# Shaping a minibinder for profilin

The target is profilin, an actin-binding protein, here from Heteroconchia: MSWEAYVKGQLMTPGDMASAGIYGLDGGEWSREGPIKPLPTEITRLIAIIQGKETDFNSIRLGGMSFLYITHDPQEGCITLNRINAPSDEEKYVCCGYLSKGCFIFGAVVGNWRMGNCSKVSCRLRDYLKQVGY

The starting binder is a helical chain of 73 residues: NKKMQKKIKKALKKIKKKAKKKGYSKYKIIRILIKAIKKYEKIYKKEFPDEEDEALDFFNSLRFNAVYDTLDD

Predicted structure:
Amino acid sequence: MSWEAYVKGQLMTPGDMASAGIYGLDGGEWSREGPIKPLPTEITRLIAIIQGKETDFNSIRLGGMSFLYITHDPQEGCITLNRINAPSDEEKYVCCGYLSKGCFIFGAVVGNWRMGNCSKVSCRLRDYLKQVGY
Amino acid sequence: NKKMQKKIKKALKKIKKKAKKKGYSKYKIIRILIKAIKKYEKIYKKEFPDEEDEALDFFNSLRFNAVYDTLDD
Repeated sequence: MSWEAYVKGQLMTPGDMASAGIYGLDGGEWSREGPIKPLPTEITRLIAIIQGKETDFNSIRLGGMSFLYITHDPQEGCITLNRINAPSDEEKYVCCGYLSKGCFIFGAVVGNWRMGNCSKVSCRLRDYLKQVGY
Repeated sequence: NKKMQKKIKKALKKIKKKAKKKGYSKYKIIRILIKAIKKYEKIYKKEFPDEEDEALDFFNSLRFNAVYDTLDD
């Protein structure tokens, strides 16, 4: 299964994701769908926060959009972010990232009732990829 | 457990009100609320381990409201 198939078929296809992507540990994009287009250095910063290597959580940007750091868990390997200064409610992205052995899974939804699906789907894919060596 | 969820919502309203009276910035109020939500989530998961999906939805909703309701104040 290609990386595009994981993003489209397992992250986006459950129906609630507005944006999703899979990135290497160097921040390089393996595949991505939707409007949130993080730069490699933006991804490595999220990974560093999860790993406890970065302690400055201010001014998080992903692809020209500004986000508020909400929380992270180094044992679970996850981080959550909420977009600030969105031009409308339809662009208030609520985001999660899940760190695996060799990649980083990012997912985003619009709206609070869809956050559970964002976390569940992203976490399940991360756990599967970790199990198979990524 | 709806009874515990109601208690947590009430507690968070009181925390927000107190922080607003102290004149804290919106971002500091959000930080305080998120810390409280994290504490309540740990307690809730210990008390109601069979409610995994409901707990996730409830606490995600609390975080969403804490952020966006406070920013809209």

The binder's second and third helices lie across profilin's strand residues L68, Y69, I70, N82 and V94, its loop residues K92, G111 and N112, and a helix bearing M115, G116 and K120. Nothing here is measured in a lab: structures and outcomes alike are computed.

Every change is made in the binder, and each variant is compared with its parent, the best design so far.

## 1. K38E, L56V, F64Q and V67H

In the parent, K38 grazes profilin's T71, L56 rests on its G116, F64 nestles against its V94, G111 and N112, and V67 meets its N82. In simulations, the variant is predicted to bind far less favorably than the parent. No reliable pose emerges. Losing the F64 ring may matter, but four simultaneous changes obscure the cause.

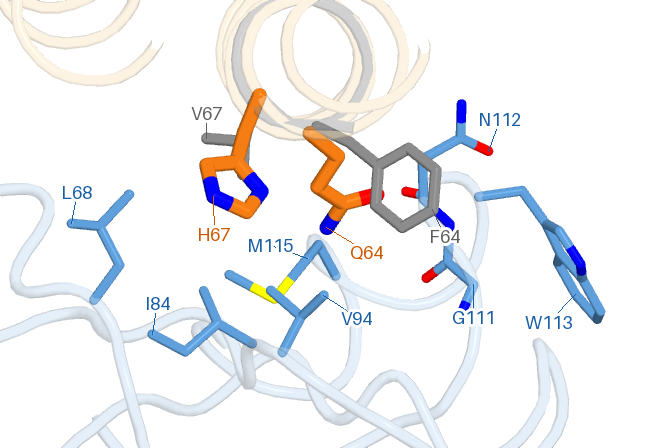
F64Q and V67H overlaid on the parent's pose near profilin's L68, V94 and N112, with old side chains gray, new ones orange and target residues blue. These views use one predicted model apiece and draw its polar contacts as dashes; only those that persist from model to model count as bonds in the text.

## 2. K38R, D53W, R63Y and Y68H

K38 and R63 only brush profilin's T71 and I70, respectively, while D53 forms a salt bridge with its K120. Y68 lies against the target's N82 and K92 and hydrogen-bonds to its R83 backbone. The variant outperforms the parent in predicted binding and becomes the new parent.

The pose shifts. R38 hydrogen-bonds to profilin's I70 backbone, Y63 leans on I70, and W53 covers the target's S119, K120 and C123. H68 keeps the target contacts at R83 and K92. Broader packing plausibly outweighs the lost salt bridge, though no single change can take the credit.

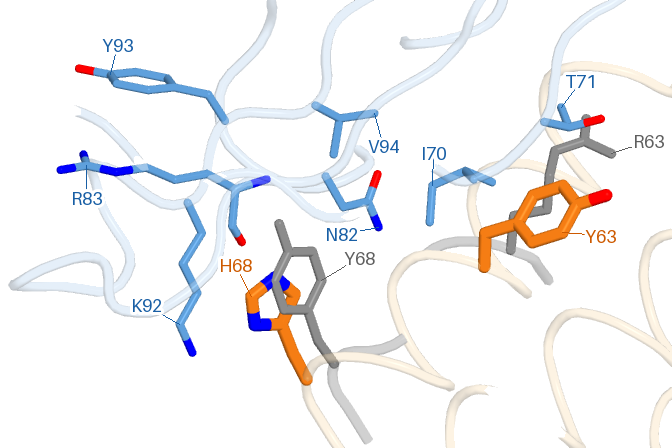
Y68H and R63Y beside profilin's I70, N82, R83 and K92.

## 3. D57E

D57, on helix 3, hydrogen-bonds to the backbone of profilin's G116. D57E appears beneficial to predicted binding and is carried forward. E57 bonds to the target backbone at R114, M115 and G116. The extra methylene probably lets the carboxylate reach the start of the target helix, where exposed backbone NH groups welcome a negative charge.

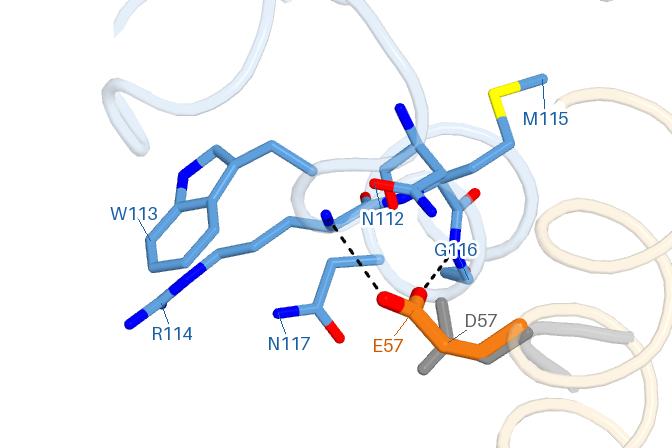
D57E beside profilin's R114, M115 and G116.

## 4. R38I

R38, on helix 2, hydrogen-bonds to profilin's I70 backbone and lies against its T71. Given R38I, the binder is expected to bind much worse. I38 still touches the target's T71, but the hydrogen bond goes, as do two of E57's backbone bonds. A short, branched hydrocarbon seems a poor substitute for arginine's reach and polar tip.

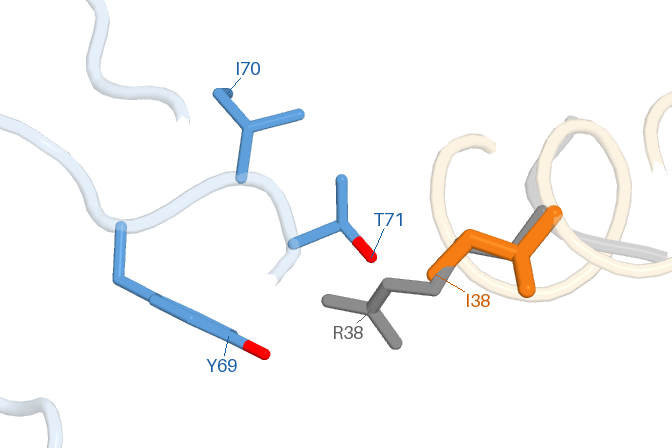
R38I beside profilin's Y69, I70 and T71.

## 5. E52S, W53E and E57D

E52 has no lasting partner, W53 covers profilin's S119, K120 and C123, and E57 engages its R114 to G116 backbone. The variant's computed binding is far less favorable than the parent's. S52 stays unpaired, E53 forms a salt bridge with the target's K120, and D57 only skims its G116. One charge pair apparently cannot replace the lost packing and backbone bonds.

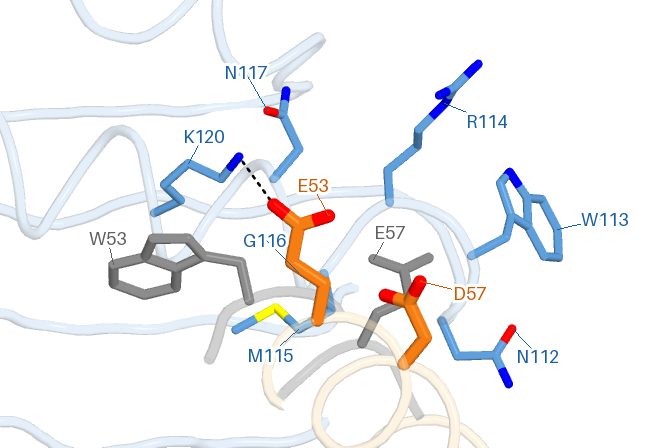
W53E and E57D near profilin's R114, G116 and K120.

## 6. Y63F, H68Q and D72T

Y63 rests on profilin's I70, H68 contacts its R83 backbone and K92, and D72 forms a salt bridge with that same lysine. The variant's predicted binding falls far short of the parent's. F63 and Q68 keep their predecessors' contacts, but T72 has no steady partner. The missing salt bridge is the visible suspect, although the other changes may contribute.

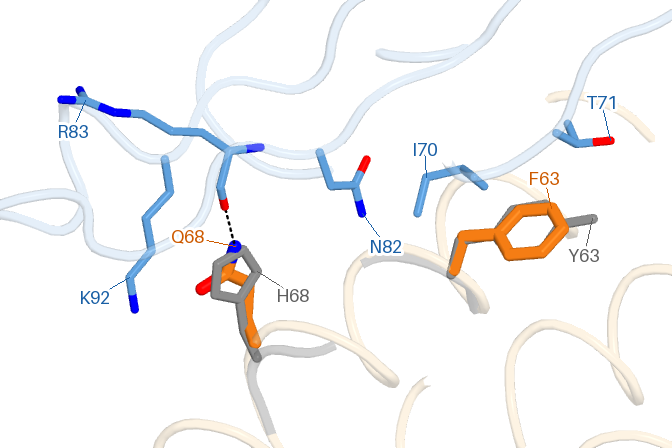
H68Q and Y63F near profilin's I70, R83 and K92.

## 7. Y63N, V67A and H68M

These helix 3 residues meet profilin's strands: Y63 at I70, V67 at L68 and H68 at R83. Together the changes appear highly detrimental to predicted binding. The model finds no dependable pose. Shrinking two side chains that cover greasy target residues may leave too little packing, and methionine also lacks histidine's polar ring.

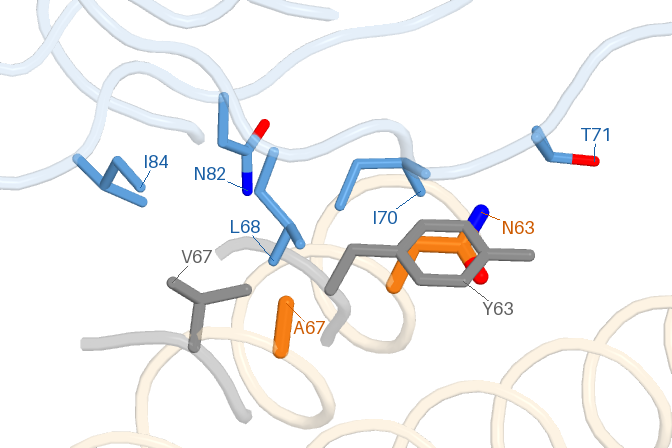
V67A and Y63N near profilin's L68, I70 and N82.

## 8. R38K

R38 holds profilin's I70 backbone and touches its T71. With lysine here, the binder is predicted to bind worse. K38 keeps both contacts and the positive charge, so the contacts don't explain the drop. Arginine's broad, flat guanidinium group may simply fit this strand better.

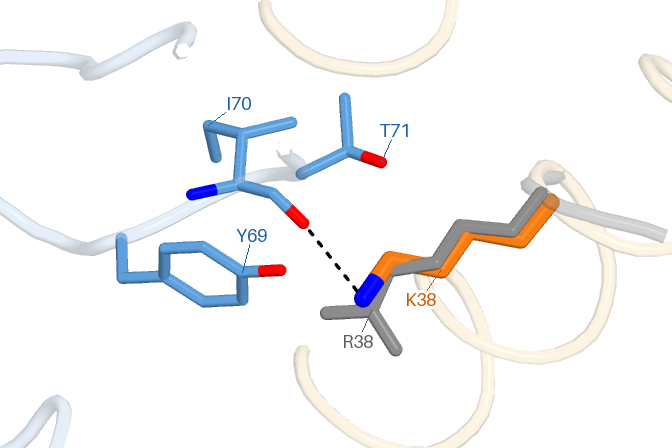
R38K beside profilin's Y69, I70 and T71.

## 9. E52K

E52, on helix 3, makes no steady contact with profilin. In simulations, the E52K variant is predicted to bind less favorably than the parent. K52 gains a salt bridge with the target's E76, but E57 loses its bonds to the target's M115 and G116 backbone. Here the new charge pair may not repay the disturbance nearby.

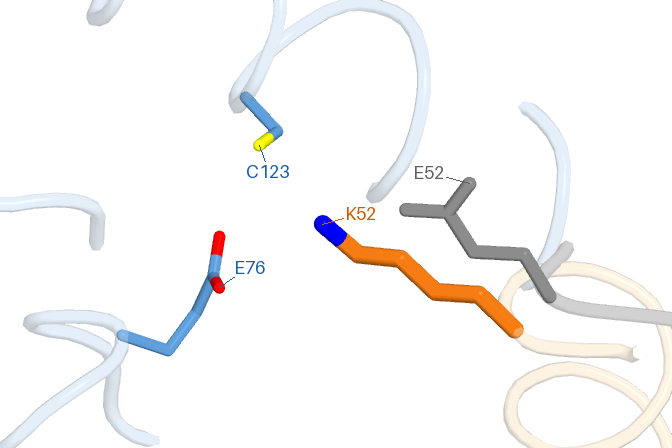
E52K near profilin's E76 and C123.

## 10. F64Y

F64 sits among profilin's K92, V94, G111 and N112. The F64Y variant underperforms the parent in modelled binding. Y64 touches the same four residues, while E57 loses two backbone bonds. The added hydroxyl may crowd a snug site and nudge helix 3.

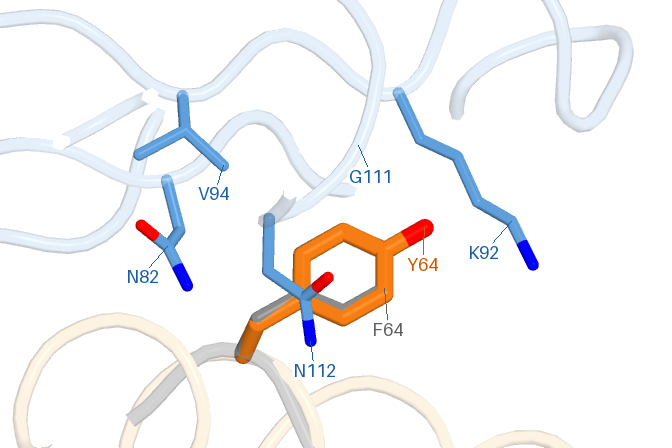
F64Y among profilin's K92, V94, G111 and N112.

## 11. I30W, R38I, W53R and F64W

I30 grazes profilin's L68 and R38 bonds to its I70 backbone, while W53 covers the target helix and F64 sits beside the target's V94. The combination appears severely detrimental to predicted binding. No trustworthy pose results. R38I is already costly alone, so this says little about the other three changes.

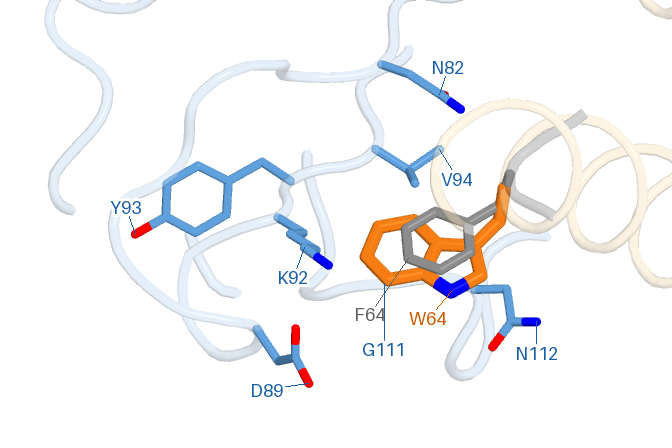
F64W overlaid on the parent's pose near profilin's K92, V94, G111 and N112.

## 12. F64V

The F64 ring spans profilin's K92, V94, G111 and N112. With F64V, the binder is expected to bind far worse. This one change leaves the model unable to settle on a pose. Valine is probably too small to fill the site, and it is less suited to a helix. Taken with F64Y, this suggests that size and shape matter as well as greasiness.

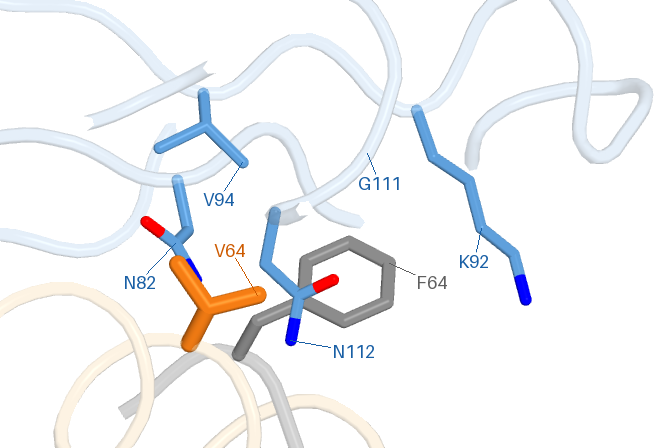
F64V near profilin's K92, V94, G111 and N112.

## 13. I34Y, R38K and E57R

I34 rests on profilin's I70, R38 bonds to that residue's backbone, and E57 engages the target's R114 to G116. The modelled complex is far less favorable than the parent's, and its pose is uncertain. R38K hurts by itself, and E57R may add to that by bringing positive charge toward backbone NH groups and a target arginine.

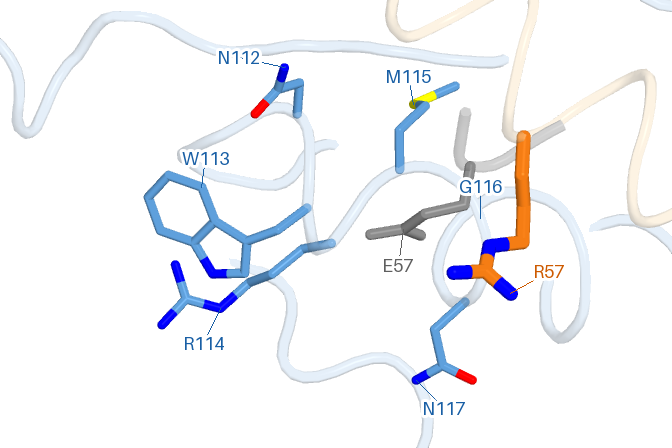
E57R near profilin's R114, M115 and G116.

## 14. W53H, L56M, Y63F and V67F

W53 and L56 both touch profilin's S119, while Y63 and V67 cover its I70 and L68. The variant's predicted binding badly trails the parent's. No convincing pose is found. A smaller ring at 53 could lose coverage and a bulky one at 67 could crowd the strand, but neither effect is isolated.

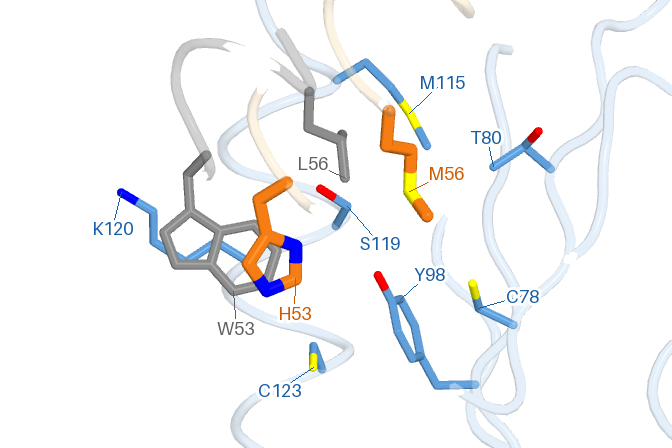
W53H and L56M near profilin's S119, K120 and C123.

## 15. I34Q

I34, on helix 2, lies against profilin's I70. I34Q appears strongly detrimental to predicted binding. Q34 gives up that packing for a hydrogen bond to the target's Y69 backbone, and E57 loses some contacts. The target's isoleucine seems to need a nonpolar neighbor more than the strand needs another hydrogen bond.

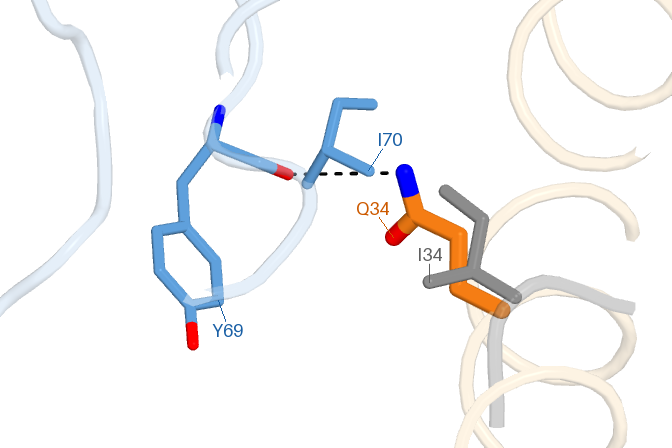
I34Q beside profilin's Y69 and I70.

## 16. R38W, E57I and L71N

R38 bonds to profilin's I70 backbone, E57 bonds to its R114 to G116 backbone, and L71 rests on its I84. Given these changes, the binder is expected to bind much worse. W38 keeps the backbone bond and meets the target's Y69, but I57 has no steady contact and N71 only grazes the target's N85. W53 and L56 also lose contacts, suggesting that helix 3 loosens at several points.

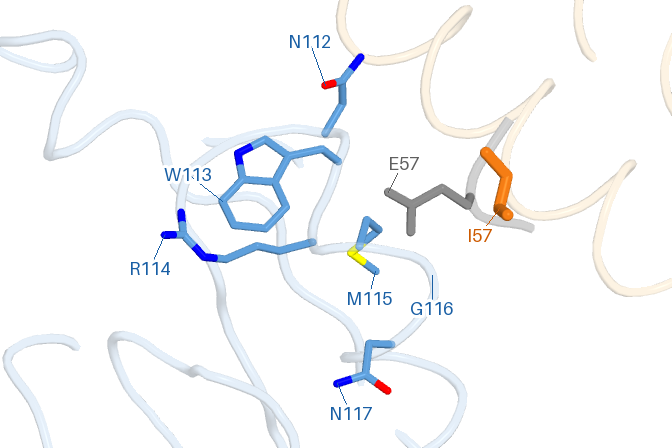
E57I near profilin's R114, M115 and G116.

## 17. W53E, L56D, E57D and H68N

W53, L56 and E57 line profilin's helix, and H68 contacts its R83 backbone and K92. In simulations, the variant is predicted to bind far less favorably than the parent. None of the three new acidic residues keeps a steady contact, and N68 retains only the target's K92. Clustered carboxylates probably repel one another and favor water over this surface.

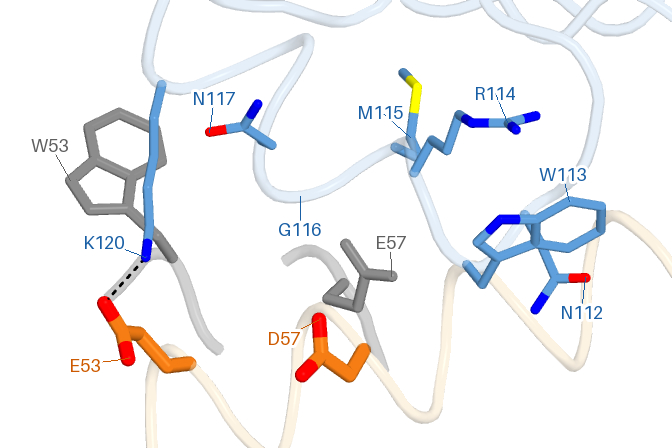
E57D and W53E near profilin's R114, G116 and K120.

## 18. K21S, E52K and L56Q

Neither K21, on helix 1, nor E52 has a lasting target contact, while L56 rests on profilin's S119. The variant outperforms the parent in predicted binding and replaces it.

S21 remains uninvolved, K52 forms a salt bridge with the target's E76, and Q56 stays against its S119. Since E52K alone is unfavorable, its companions evidently matter. Glutamine may suit the polar serine better than leucine does, but its effect cannot be separated from that of K21S.

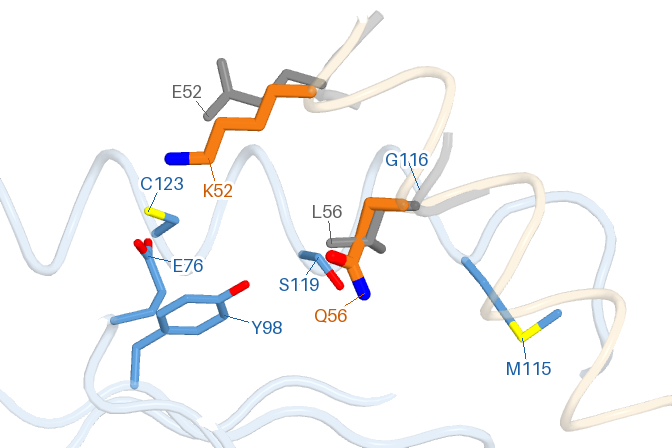
L56Q and E52K near profilin's E76, S119 and C123.

## The resulting design

Variant 18 is the best overall: NKKMQKKIKKALKKIKKKAKSKGYSKYKIIRILIKAIRKYEKIYKKEFPDEKWEAQEFFNSLYFNAVHDTLDD

It carries K21S, K38R, E52K, D53W, L56Q, D57E, R63Y and Y68H. Its modelled interface is confident, and it is predicted to bind far better than the starting design.

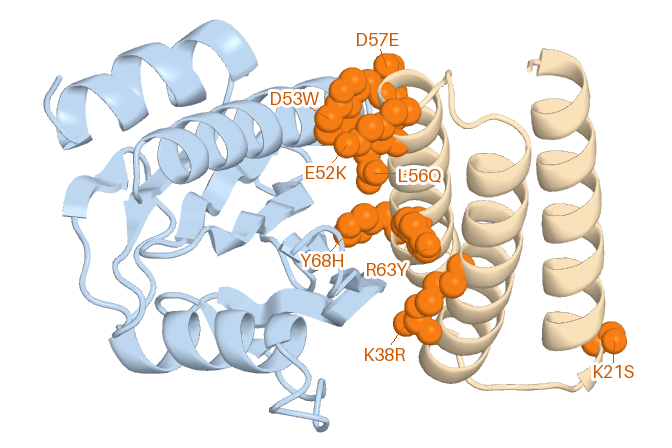
The whole final complex, with profilin pale blue, the binder pale orange and side chains that differ from the start as orange spheres.

## What profilin wants from a binder

The predictions favor an interface carried mainly by helix 3. Single changes support phenylalanine at 64, against profilin's V94 and neighboring loops, and glutamate over aspartate at 57, although E57 keeps only its packing on the target's G116 in the final model. On helix 2, they support arginine at 38 for the target's I70 backbone and nonpolar isoleucine at 34.

Evidence from combined changes favors broad W53 over the target helix, Y63 and V67 over the strand, and H68 at the target's R83 backbone. Polar contacts complete the model: binder N60 bonds to profilin's M115 backbone and S119, N65 to its N112, and D72 pairs with its K92. K52 pairs with the target's E76 but is favored only alongside S21 and Q56.

The predictions discourage shrinking F64 or adding a hydroxyl to it, replacing R38 even with lysine, and clustering acids at 53, 56 and 57. They also warn against assuming that a new salt bridge or hydrogen bond will pay for lost packing.